# Mutating an antibody Fv against ribosomal protein bS6

The target was small ribosomal subunit protein bS6.

Target sequence (residues cited without a prefix): MRHYEIVFMVHPDQSEQVPGMIERYTGSVKEAGGQVHRLEDWGRRQLAYPINKLHKAHYVLMNVEAPQQVIDELETTFRYNDAVLRSLVIHTKHAVTEASPMKAAKEERKPLAEVENNDFEDAEE

Starting Fv (heavy chain H: and light chain L:, each numbered sequentially): VH: EVQLVESGGGLVQPGGSLKLSCAASGFNTVYSVANWVRQAPGKGLEWVARIDPKLNGGDTYYADSVKDRFTISRDDSKNTAYLQMNNLKTEDTAVYYCARFVRDLYGQSNYWGQGTLVTVSS VL: QTVVTQEPSLTVSPGGTVTLTCGSSTGAVEDGFTPNWVQQKPGQAPRGLIGSDLNRISGTPARFSGSLLGGKAALTLSGVQPEDEAEYYCLLMGETGGVFGGGTKLTVL

Computed backbone of the complex, before any changes:
């Protein structure tokens, strides 16, 4: 079991599929004896710049504890699902349960570095 | 308590090279877009270069005025972005700012450093 | 190639309302760009005001608002204060790079 942070971006026209996608992906983690420590559905968000002429994407953030095989299967699923525009999987040293700095209130901008940056390894695409 | 600190500026002769650094603290850089922006004395802001996070493909983009001379890079393990500037010209004289654009659930944050001066003269 | 156009200067009385605009030479701003608004006071570093989602950046006073009007990005200041006297830049960020406008010098008289 290793800890991972996963972000994936879904085509805005496919936002209605996201709850089902989350259920399937978290289900796969749990079936393998893993755990979901944090799940944040950010909804449709304006992109900082257009990607493939799209101005919005639906973002989902997950922190999971899972076997490598389950993560490899998820990455394959992201690659072949036309609704998934982008995805990134990062290895983390510890479980992450606190709200992301991206979700943390405007009052305090705590970086994702409360999950320390040295906890990240090379990203996989 | 977010800070962006640029460094590496200075005086250099035409044709010389400099490498600028932008060290970030107070936020995680993994998901941020990094930009370099410059301002020549008495002039407006000019966008110079952008590097995307790995989530968006990690691609780099440059203004035409610096293309093939400047290279932007990032090292997220150090929360740092870089600008390698080669074959510098007098028109490259400016204050160079680092700007980090961060997407979050509650909106977007655009962080700016205080700048580092690059002077290109004989 | 893309030229971003802003009013060179505008004047507003304290307590007044002013709208700054930002246009693209290639067409409507929303056709290929996301706008950002940046404030710069003399001798200071730039400060982000309005992000690409047209919402205020953290710390931006509520009197600033961003919008899209007739194919241009717009920055509206309602209830202008003397400290709002500054230069305001529009940054249009496209898929492959960004372009700043020439800036609008706002004078509060």
């Amino acid at each position: 079991m290793r800890h991972y942070e996963i972000v994936f971006m879904v085509h805005p026209d496919q936002s209605e599929q996201v709850p089902g996608m989350i259920e399937r992906y978290t289900g796969s983690v749990k079936e393998a004896g893993g755990q979901v420590h944090r799940l944040e559905d950010w909804g449709r968000r304006q992109l900082a710049y257009p990607i493939n002429k799209l101005h919005k994407a639906h973002y989902v953030l997950m922190n999971v504890e899972a076997p490598q095989q389950v993560i490899d299967e998820l990455e394959t699923t992201f690659r072949y699902n036309d609704a998934v525009l982008r995805s990134l999987v990062i290895h983390t040293k510890h479980a992450v349960t606190e709200a992301s700095p991206m979700k943390a209130a405007k009052e305090e901008r705590k970086p994702l570095a409360e999950v320390e940056n040295n906890d990240f390894e090379d990203a996989e695409e | 308590e977010v800070q962006l600190v640029e460094s590496g500026g200075g005086l250099v002769q035409p044709g010389g090279s400099l490498k600028l650094s932008c060290a970030a603290s107070g936020f995680n850089t993994v998901y941020s877009v990094a930009n370099w922006v410059r301002q020549a004395p008495g002039k407006g802001l000019e966008w110079v270069a952008r590097i995307d996070p790995k989530l968006n493909g990690g691609d780099t983009y440059y203004a035409d005025s610096v293309k093939d001379r400047f290279t932007i890079s990032r090292d997220d393990s150090k929360n740092t972005a870089y600008l390698q500037m080669n074959n510098l010209k007098t028109e490259d004289t400016a204050v160079y700012y680092c700007a980090r654009f961060v997407r979050d659930l509650y909106g977007q944050s655009n962080y700016w450093g205080q700048g580092t001066l690059v002077t290109v003269s004989s | 190639q893309t030229v971003v156009t802003q009013e060179p200067s505008l004047t507003v009385s304290p307590g007044g309302t002013v709208t700054l605009t930002c246009g693209s030479s290639t067409g409507a701003v929303e056709d290929g760009f996301t706008p950002n608004w940046v404030q710069q006071k003399p001798g200071q570093a730039p400060r982000g005001l309005i992000g690409s989602d047209l919402n205020r950046i953290s710390g931006t006073p509520a009197r600033f608002s961003g919008s899209l009007l007739g194919g241009k990005a717009a920055l509206t200041l309602s209830g202008v204060q003397p400290e709002d006297e500054a230069e305001y830049y529009c940054l249009l960020m496209g898929e492959t790079g960004g372009v700043f406008g020439g800036g609008t010098k706002l004078t509060v008289l």

All structures were predicted, and each effect came from comparing modelled interfaces rather than from measurement.

1. H:Val102Met and L:Gly94Trp enlarged residues that only grazed the target, at Met102 and at Tyr49 and Pro50 respectively. With these mutations, the Fv was predicted to bind about equally well, and the starting design remained the baseline. The pose shifted, but neither larger side chain made more than glancing contact, which probably explains the lack of gain.

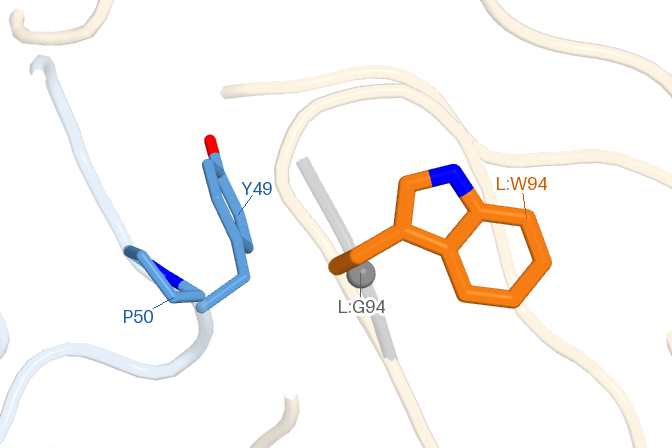
L:Gly94Trp beside Tyr49 and Pro50, with the old residue gray, the new one orange and the target's residues blue. Each close-up shows one of several predicted models, with close polar atoms joined by dashes; a bond that most other predictions lack is treated as absent in the text.

2. H:Leu55Tyr replaced a leucine lying against Val7, Met9, Arg86, Ser87 and Leu88 on the target's strands, and H:Asn56Asp changed a hydrogen-bond partner of Tyr49. Predicted binding worsened. No reliable pose emerged, but a longer, more polar ring may have suited this largely hydrophobic patch poorly, or the added charge may have been costly.

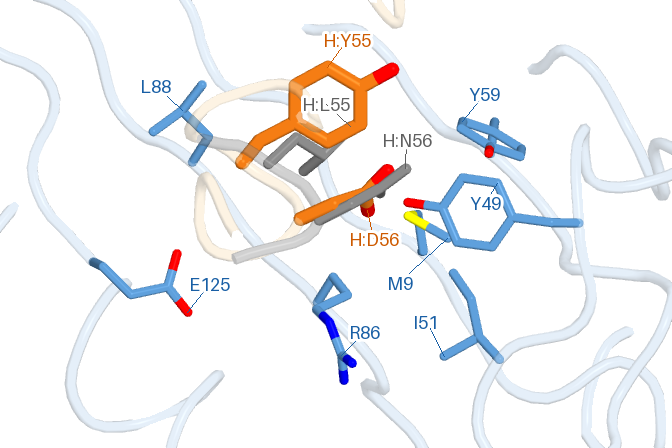
H:Leu55Tyr and H:Asn56Asp with the target's Met9, Tyr49, Arg86 and Leu88.

3. H:Asp52Val removed a carboxylate that touched and hydrogen-bonded to Tyr49, while H:Tyr106Asp removed a ring resting on Ala105 and Lys106. When introduced together, they impaired modelled binding. The variant could not be placed with confidence, though valine's side chain cannot make that hydrogen bond and aspartate offers little packing surface, so either could have contributed.

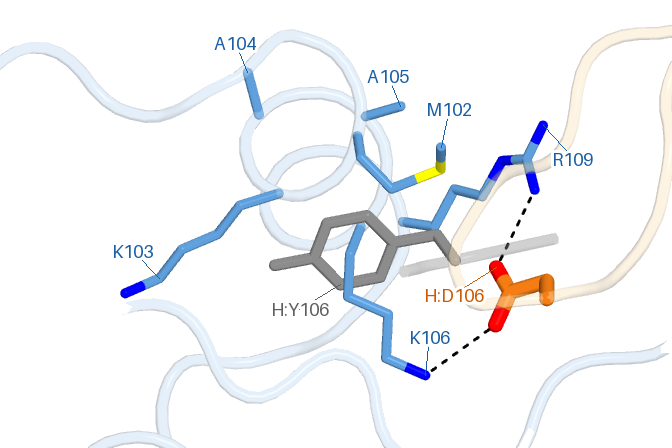
H:Tyr106Asp with the target's Met102 through Lys106 and Arg109.

4. H:Tyr31Ile replaced a tyrosine that hydrogen-bonded to Glu5 and leaned on Val7, and H:Asn56Trp replaced the asparagine bonded to Tyr49. Introducing them was predicted to lower binding sharply. Without a dependable pose, the missing hydroxyl and the bulky indole were both plausible causes.

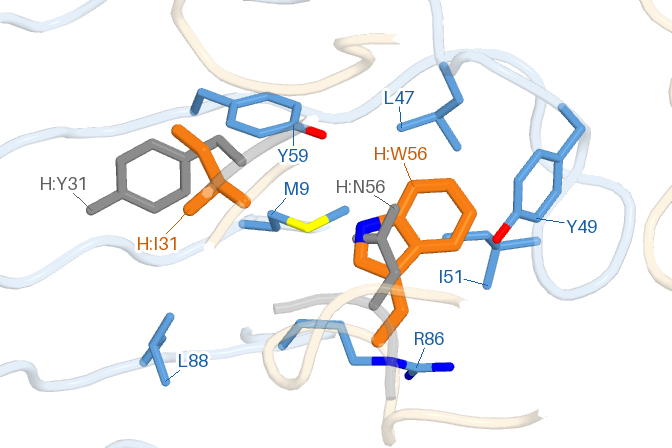
H:Asn56Trp and H:Tyr31Ile with the target's Met9, Tyr49, Tyr59 and Leu88.

5. H:Gly26Val altered a residue with no consistent target contact, and L:Glu95Met one that touched Pro50 and hydrogen-bonded to the Asn52 backbone. With both made, the Fv was expected to bind worse. Its placement was uncertain. Methionine would be a poor substitute in that hydrogen bond, but valine could also have strained CDR-H1.

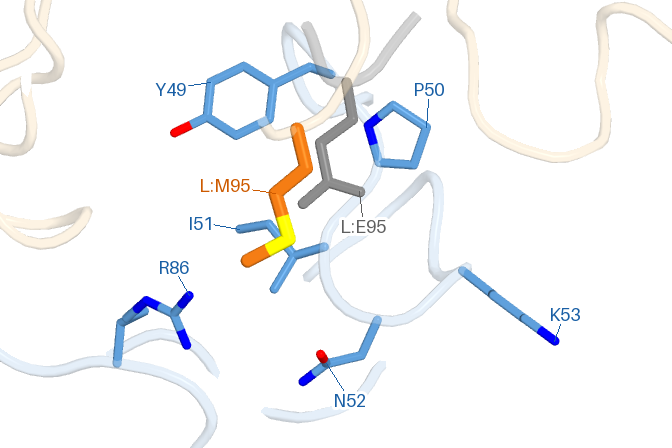
L:Glu95Met with the target's Tyr49 through Lys53 and Arg86.

6. H:Arg50Trp changed an arginine packed against Tyr49, and H:Asp104Tyr an aspartate that touched Met102 and formed a salt bridge with Arg109. Predicted binding roughly held, and the baseline was kept. In a shifted pose, the tryptophan still met Tyr49, the new tyrosine lay against Leu47 and Tyr59, and H:Leu105 lost its backbone hydrogen bond to Arg45. New packing may have offset the lost polar interactions.

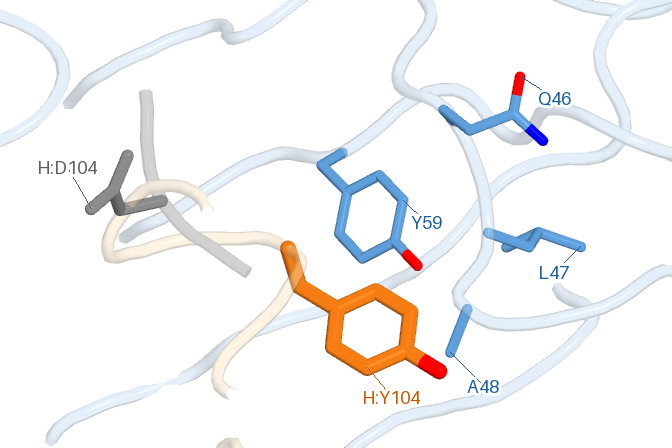
H:Asp104Tyr with the target's Gln46, Leu47, Ala48 and Tyr59.

7. H:Val33Ile extended a side chain that only brushed Tyr49, and H:Leu105Gly removed one lying on Trp42, Arg45 and Lys103, at a position whose backbone bonded to Arg45. Introducing them raised predicted binding greatly, and this variant became the baseline. The pose shifted: H:Ile33 and L:Met93 packed against Tyr49 and H:Tyr31 reached Ile90, while H:Gly105 made no lasting contact and L:Thr34 lost its Tyr49 packing and its bond to the Ala48 backbone. Removing the leucine may have let the Fv settle better, though neither mutation was tested alone.

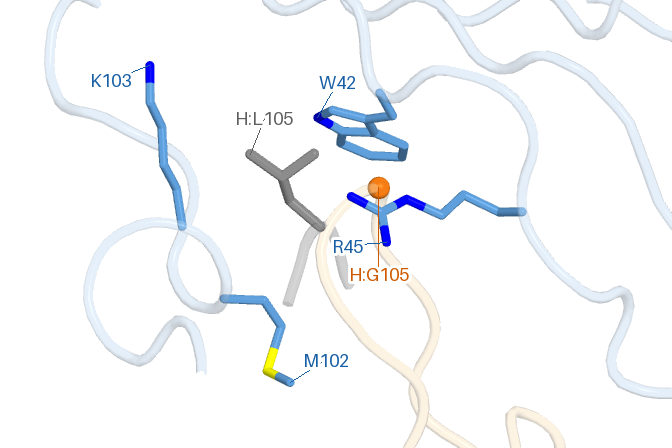
H:Leu105Gly with the target's Trp42, Arg45, Met102 and Lys103.

8. H:Arg50Leu shortened the side chain against Tyr49, and L:Asp53His replaced an aspartate touching Gln46. With these changes, the Fv was predicted to bind far worse than the new baseline. The histidine added contact with His55 and a hydrogen bond to the Leu47 backbone, but the leucine lost Tyr49, and in the altered pose H:Tyr31 left Glu5, Val7 and Ile90. Those losses apparently outweighed the gains.

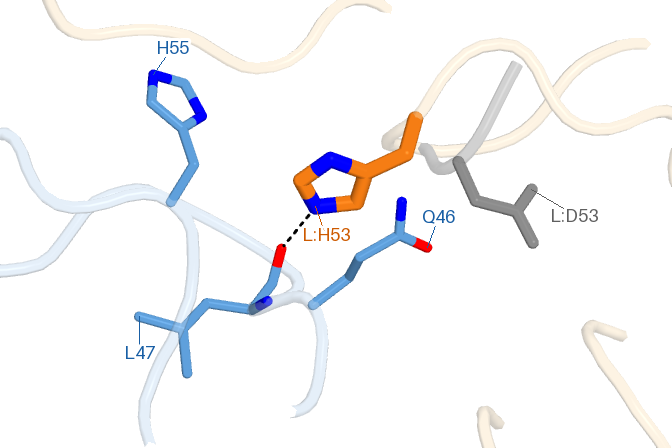
L:Asp53His with the target's Gln46, Leu47 and His55.

9. H:Arg103Leu replaced an arginine that lay against Tyr59 and hydrogen-bonded to it and to the Gln46 backbone, while L:Met93Asn replaced the methionine on Tyr49. Predicted binding improved greatly, and both mutations joined the baseline. The leucine nestled against Arg45, Tyr59 and Met102, whereas the asparagine only skimmed Ala48 through Pro50. Elsewhere, H:Val30 gained Phe120, H:Tyr106 gained Ala105, and the framework residue H:Asn79 hydrogen-bonded to Asn117. A hydrophobic side chain plausibly suited the neighbourhood of Arg45 better than another positive charge, but the mutations' contributions could not be separated.

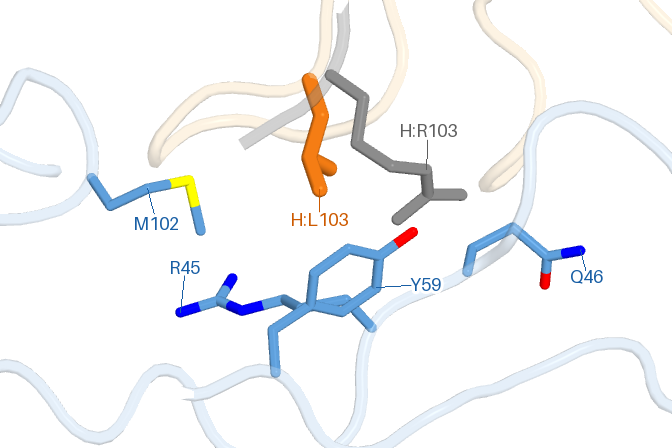
H:Arg103Leu with the target's Arg45, Gln46, Tyr59 and Met102.

10. H:Gly105His added a side chain where glycine grazed Arg45, Pro101 and Met102, and L:Glu95Tyr replaced the glutamate now on Tyr49 and still bonded to the Asn52 backbone. When introduced, they severely impaired modelled binding. The histidine scarcely reached Arg45, and the tyrosine kept Tyr49 but not the hydrogen bond. H:Val30, H:Tyr31 and H:Asn79 lost their respective interactions with Phe120, Ile90 and Asn117. Reduced freedom in CDR-H3 or the missing Asn52 bond may have loosened the fit.

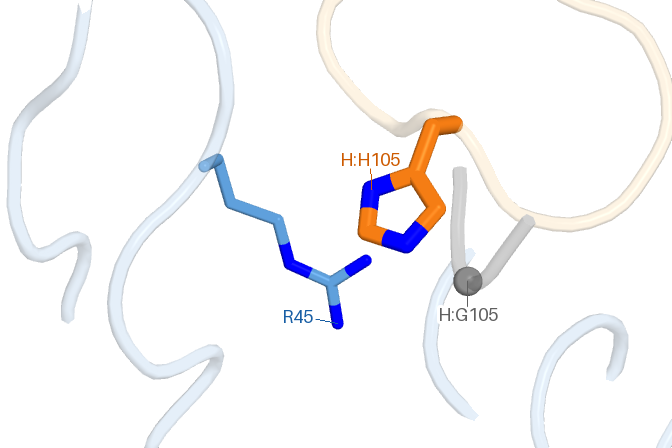
H:Gly105His with the target's Arg45.

11. H:Val30Ile enlarged a valine on Ile90 and Phe120, and H:Lys54Glu reversed the charge of a lysine on Leu88 and Ala123. Introducing them left predicted binding about the same, so the baseline stood. The new residues kept only Ile90 and Leu88, and the hydrogen bonds from H:Asn79 to Asn117 and from H:Tyr106 to the Arg109 backbone disappeared. This suggested that contacts with the target's C-terminal stretch contributed relatively little.

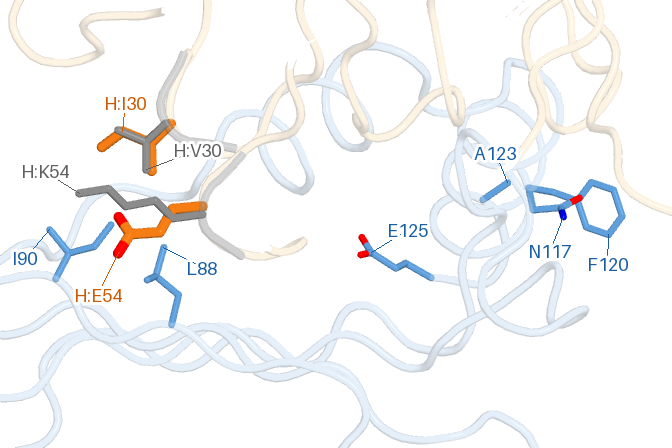
H:Val30Ile and H:Lys54Glu with the target's Leu88, Ile90, Phe120 and Ala123.

12. H:Leu55Ile moved the branch point of the side chain on Val7, Met9 and Arg86 through Leu88, while L:Asn93Ser shortened a residue skimming Ala48 through Pro50. With both made, the Fv was expected to bind worse. Each kept its neighbours, and the interactions lost at Phe120, Asn117 and Arg109 had also gone in variant 11 without evident cost. The contacts did not explain this result.

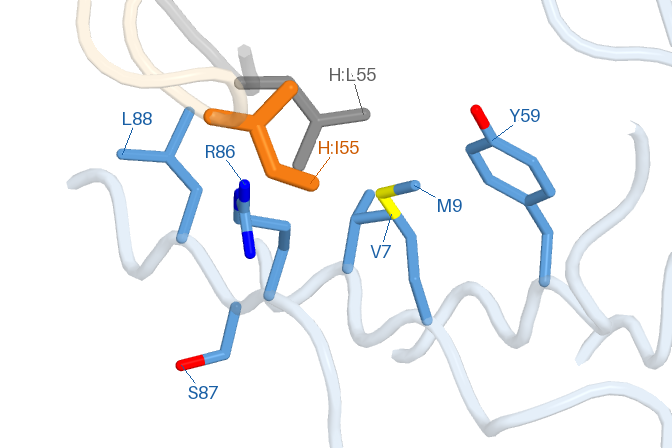
H:Leu55Ile with the target's Val7, Met9, Tyr59 and Arg86 through Leu88.

13. H:Arg50Met and L:Glu95Gly both changed residues packed against Tyr49, the glutamate also bonding to the Asn52 backbone. Predicted binding worsened greatly. Both replacements merely brushed Tyr49, the Asn52 bond was gone, and H:Tyr31 lost Ile90, although L:Thr34 recovered its earlier interactions with Ala48 and Tyr49. A looser hold on the Tyr49 loop was the likely cause.

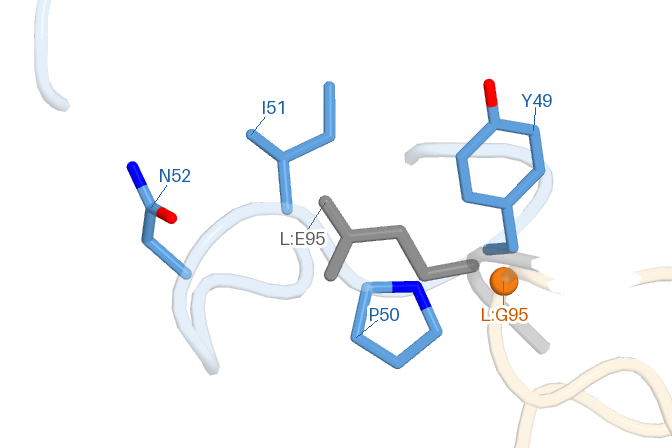
L:Glu95Gly with the target's Tyr49 through Asn52.

14. H:Tyr31Lys replaced the tyrosine bonded to Glu5 and resting on Val7 and Ile90, and H:Asp104Gln changed a residue by then only grazing Arg45 and Met102. When introduced, they strongly impaired modelled binding. No trustworthy pose resulted. Lysine could in principle pair with Glu5, but probably could not replace a ring on that hydrophobic surface, and the glutamine's share remained unknown.

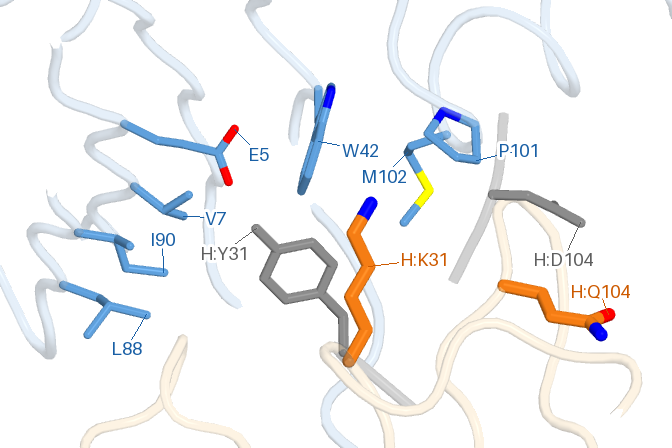
H:Tyr31Lys and H:Asp104Gln with the target's Glu5, Val7, Ile90 and Met102.

15. H:Asn56Glu changed a residue now lightly touching Met9, Tyr49 and Arg86, and H:Leu103Ile reshaped the leucine against Arg45, Tyr59 and Met102. Introducing them lowered predicted binding steeply. The glutamate hydrogen-bonded to Tyr59, the isoleucine moved to Leu47 and Ala48, and H:Tyr31 lost Ile90, although other CDR-H3 residues gained contacts. A beta-branched side chain may not have fitted the leucine's site, or the glutamate may have competed for Tyr59.

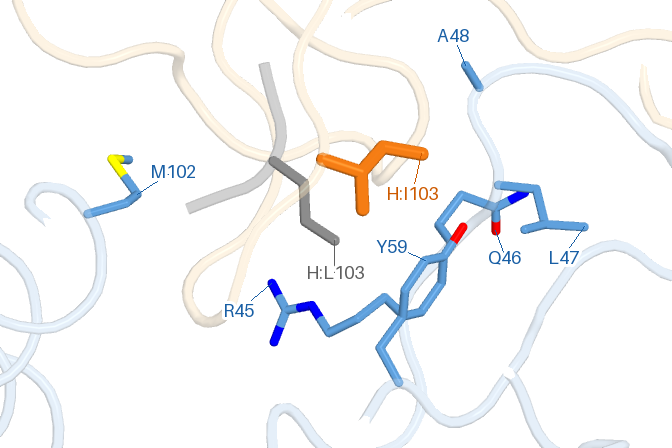
H:Leu103Ile with the target's Arg45 through Ala48, Tyr59 and Met102.

16. H:Ile33Ala trimmed the isoleucine on Tyr49, and H:Lys54Trp enlarged the residue on Leu88 and Ala123. With these mutations, the Fv was predicted to bind far worse. The pose moved, the alanine made no stable contact, the tryptophan kept only Leu88, and H:Tyr31 again lost Ile90. Lost packing on Tyr49 would fit variant 7, though the tryptophan's bulk could also have mattered.

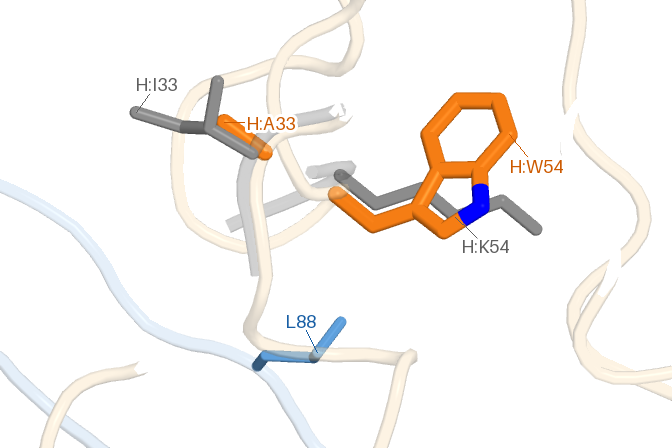
H:Lys54Trp and H:Ile33Ala with the target's Leu88.

The best design was variant 9, carrying H:Val33Ile, H:Arg103Leu, H:Leu105Gly and L:Met93Asn. Its interface was modelled with confidence, and its predicted binding was far better than that of the starting Fv.

Final sequence: VH: EVQLVESGGGLVQPGGSLKLSCAASGFNTVYSIANWVRQAPGKGLEWVARIDPKLNGGDTYYADSVKDRFTISRDDSKNTAYLQMNNLKTEDTAVYYCARFVLDGYGQSNYWGQGTLVTVSS VL: QTVVTQEPSLTVSPGGTVTLTCGSSTGAVEDGFTPNWVQQKPGQAPRGLIGSDLNRISGTPARFSGSLLGGKAALTLSGVQPEDEAEYYCLLNGETGGVFGGGTKLTVL

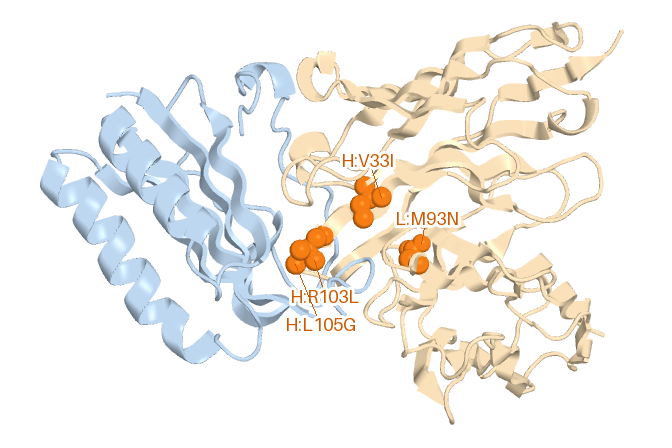
The final complex, with the target pale blue, the binder pale orange and the side chains that differ from the start as orange spheres.

The predictions favored a binder that surrounded the target's Tyr49, with hydrophobic packing from H:Ile33, a hydrogen bond from H:Asp52, and a large, flat-ended side chain at H:50. Arginine served there and tryptophan appeared tolerated, whereas variants with leucine or methionine fared badly. L:Glu95 held the same loop through the Asn52 backbone. On the target's strands, the models preferred H:Tyr31 across Glu5, Val7 and Ile90, H:Leu55 against Val7, Met9 and Leu88, and H:Leu103 against Arg45 and Tyr59, with glycine nearby at H:105.

They disfavored isoleucine in place of either leucine, bulk at H:105, and replacement of H:Tyr31 or L:Glu95, while contacts near the target's C-terminus seemed dispensable. Because every variant carried two mutations, each preference at a single position remained an inference.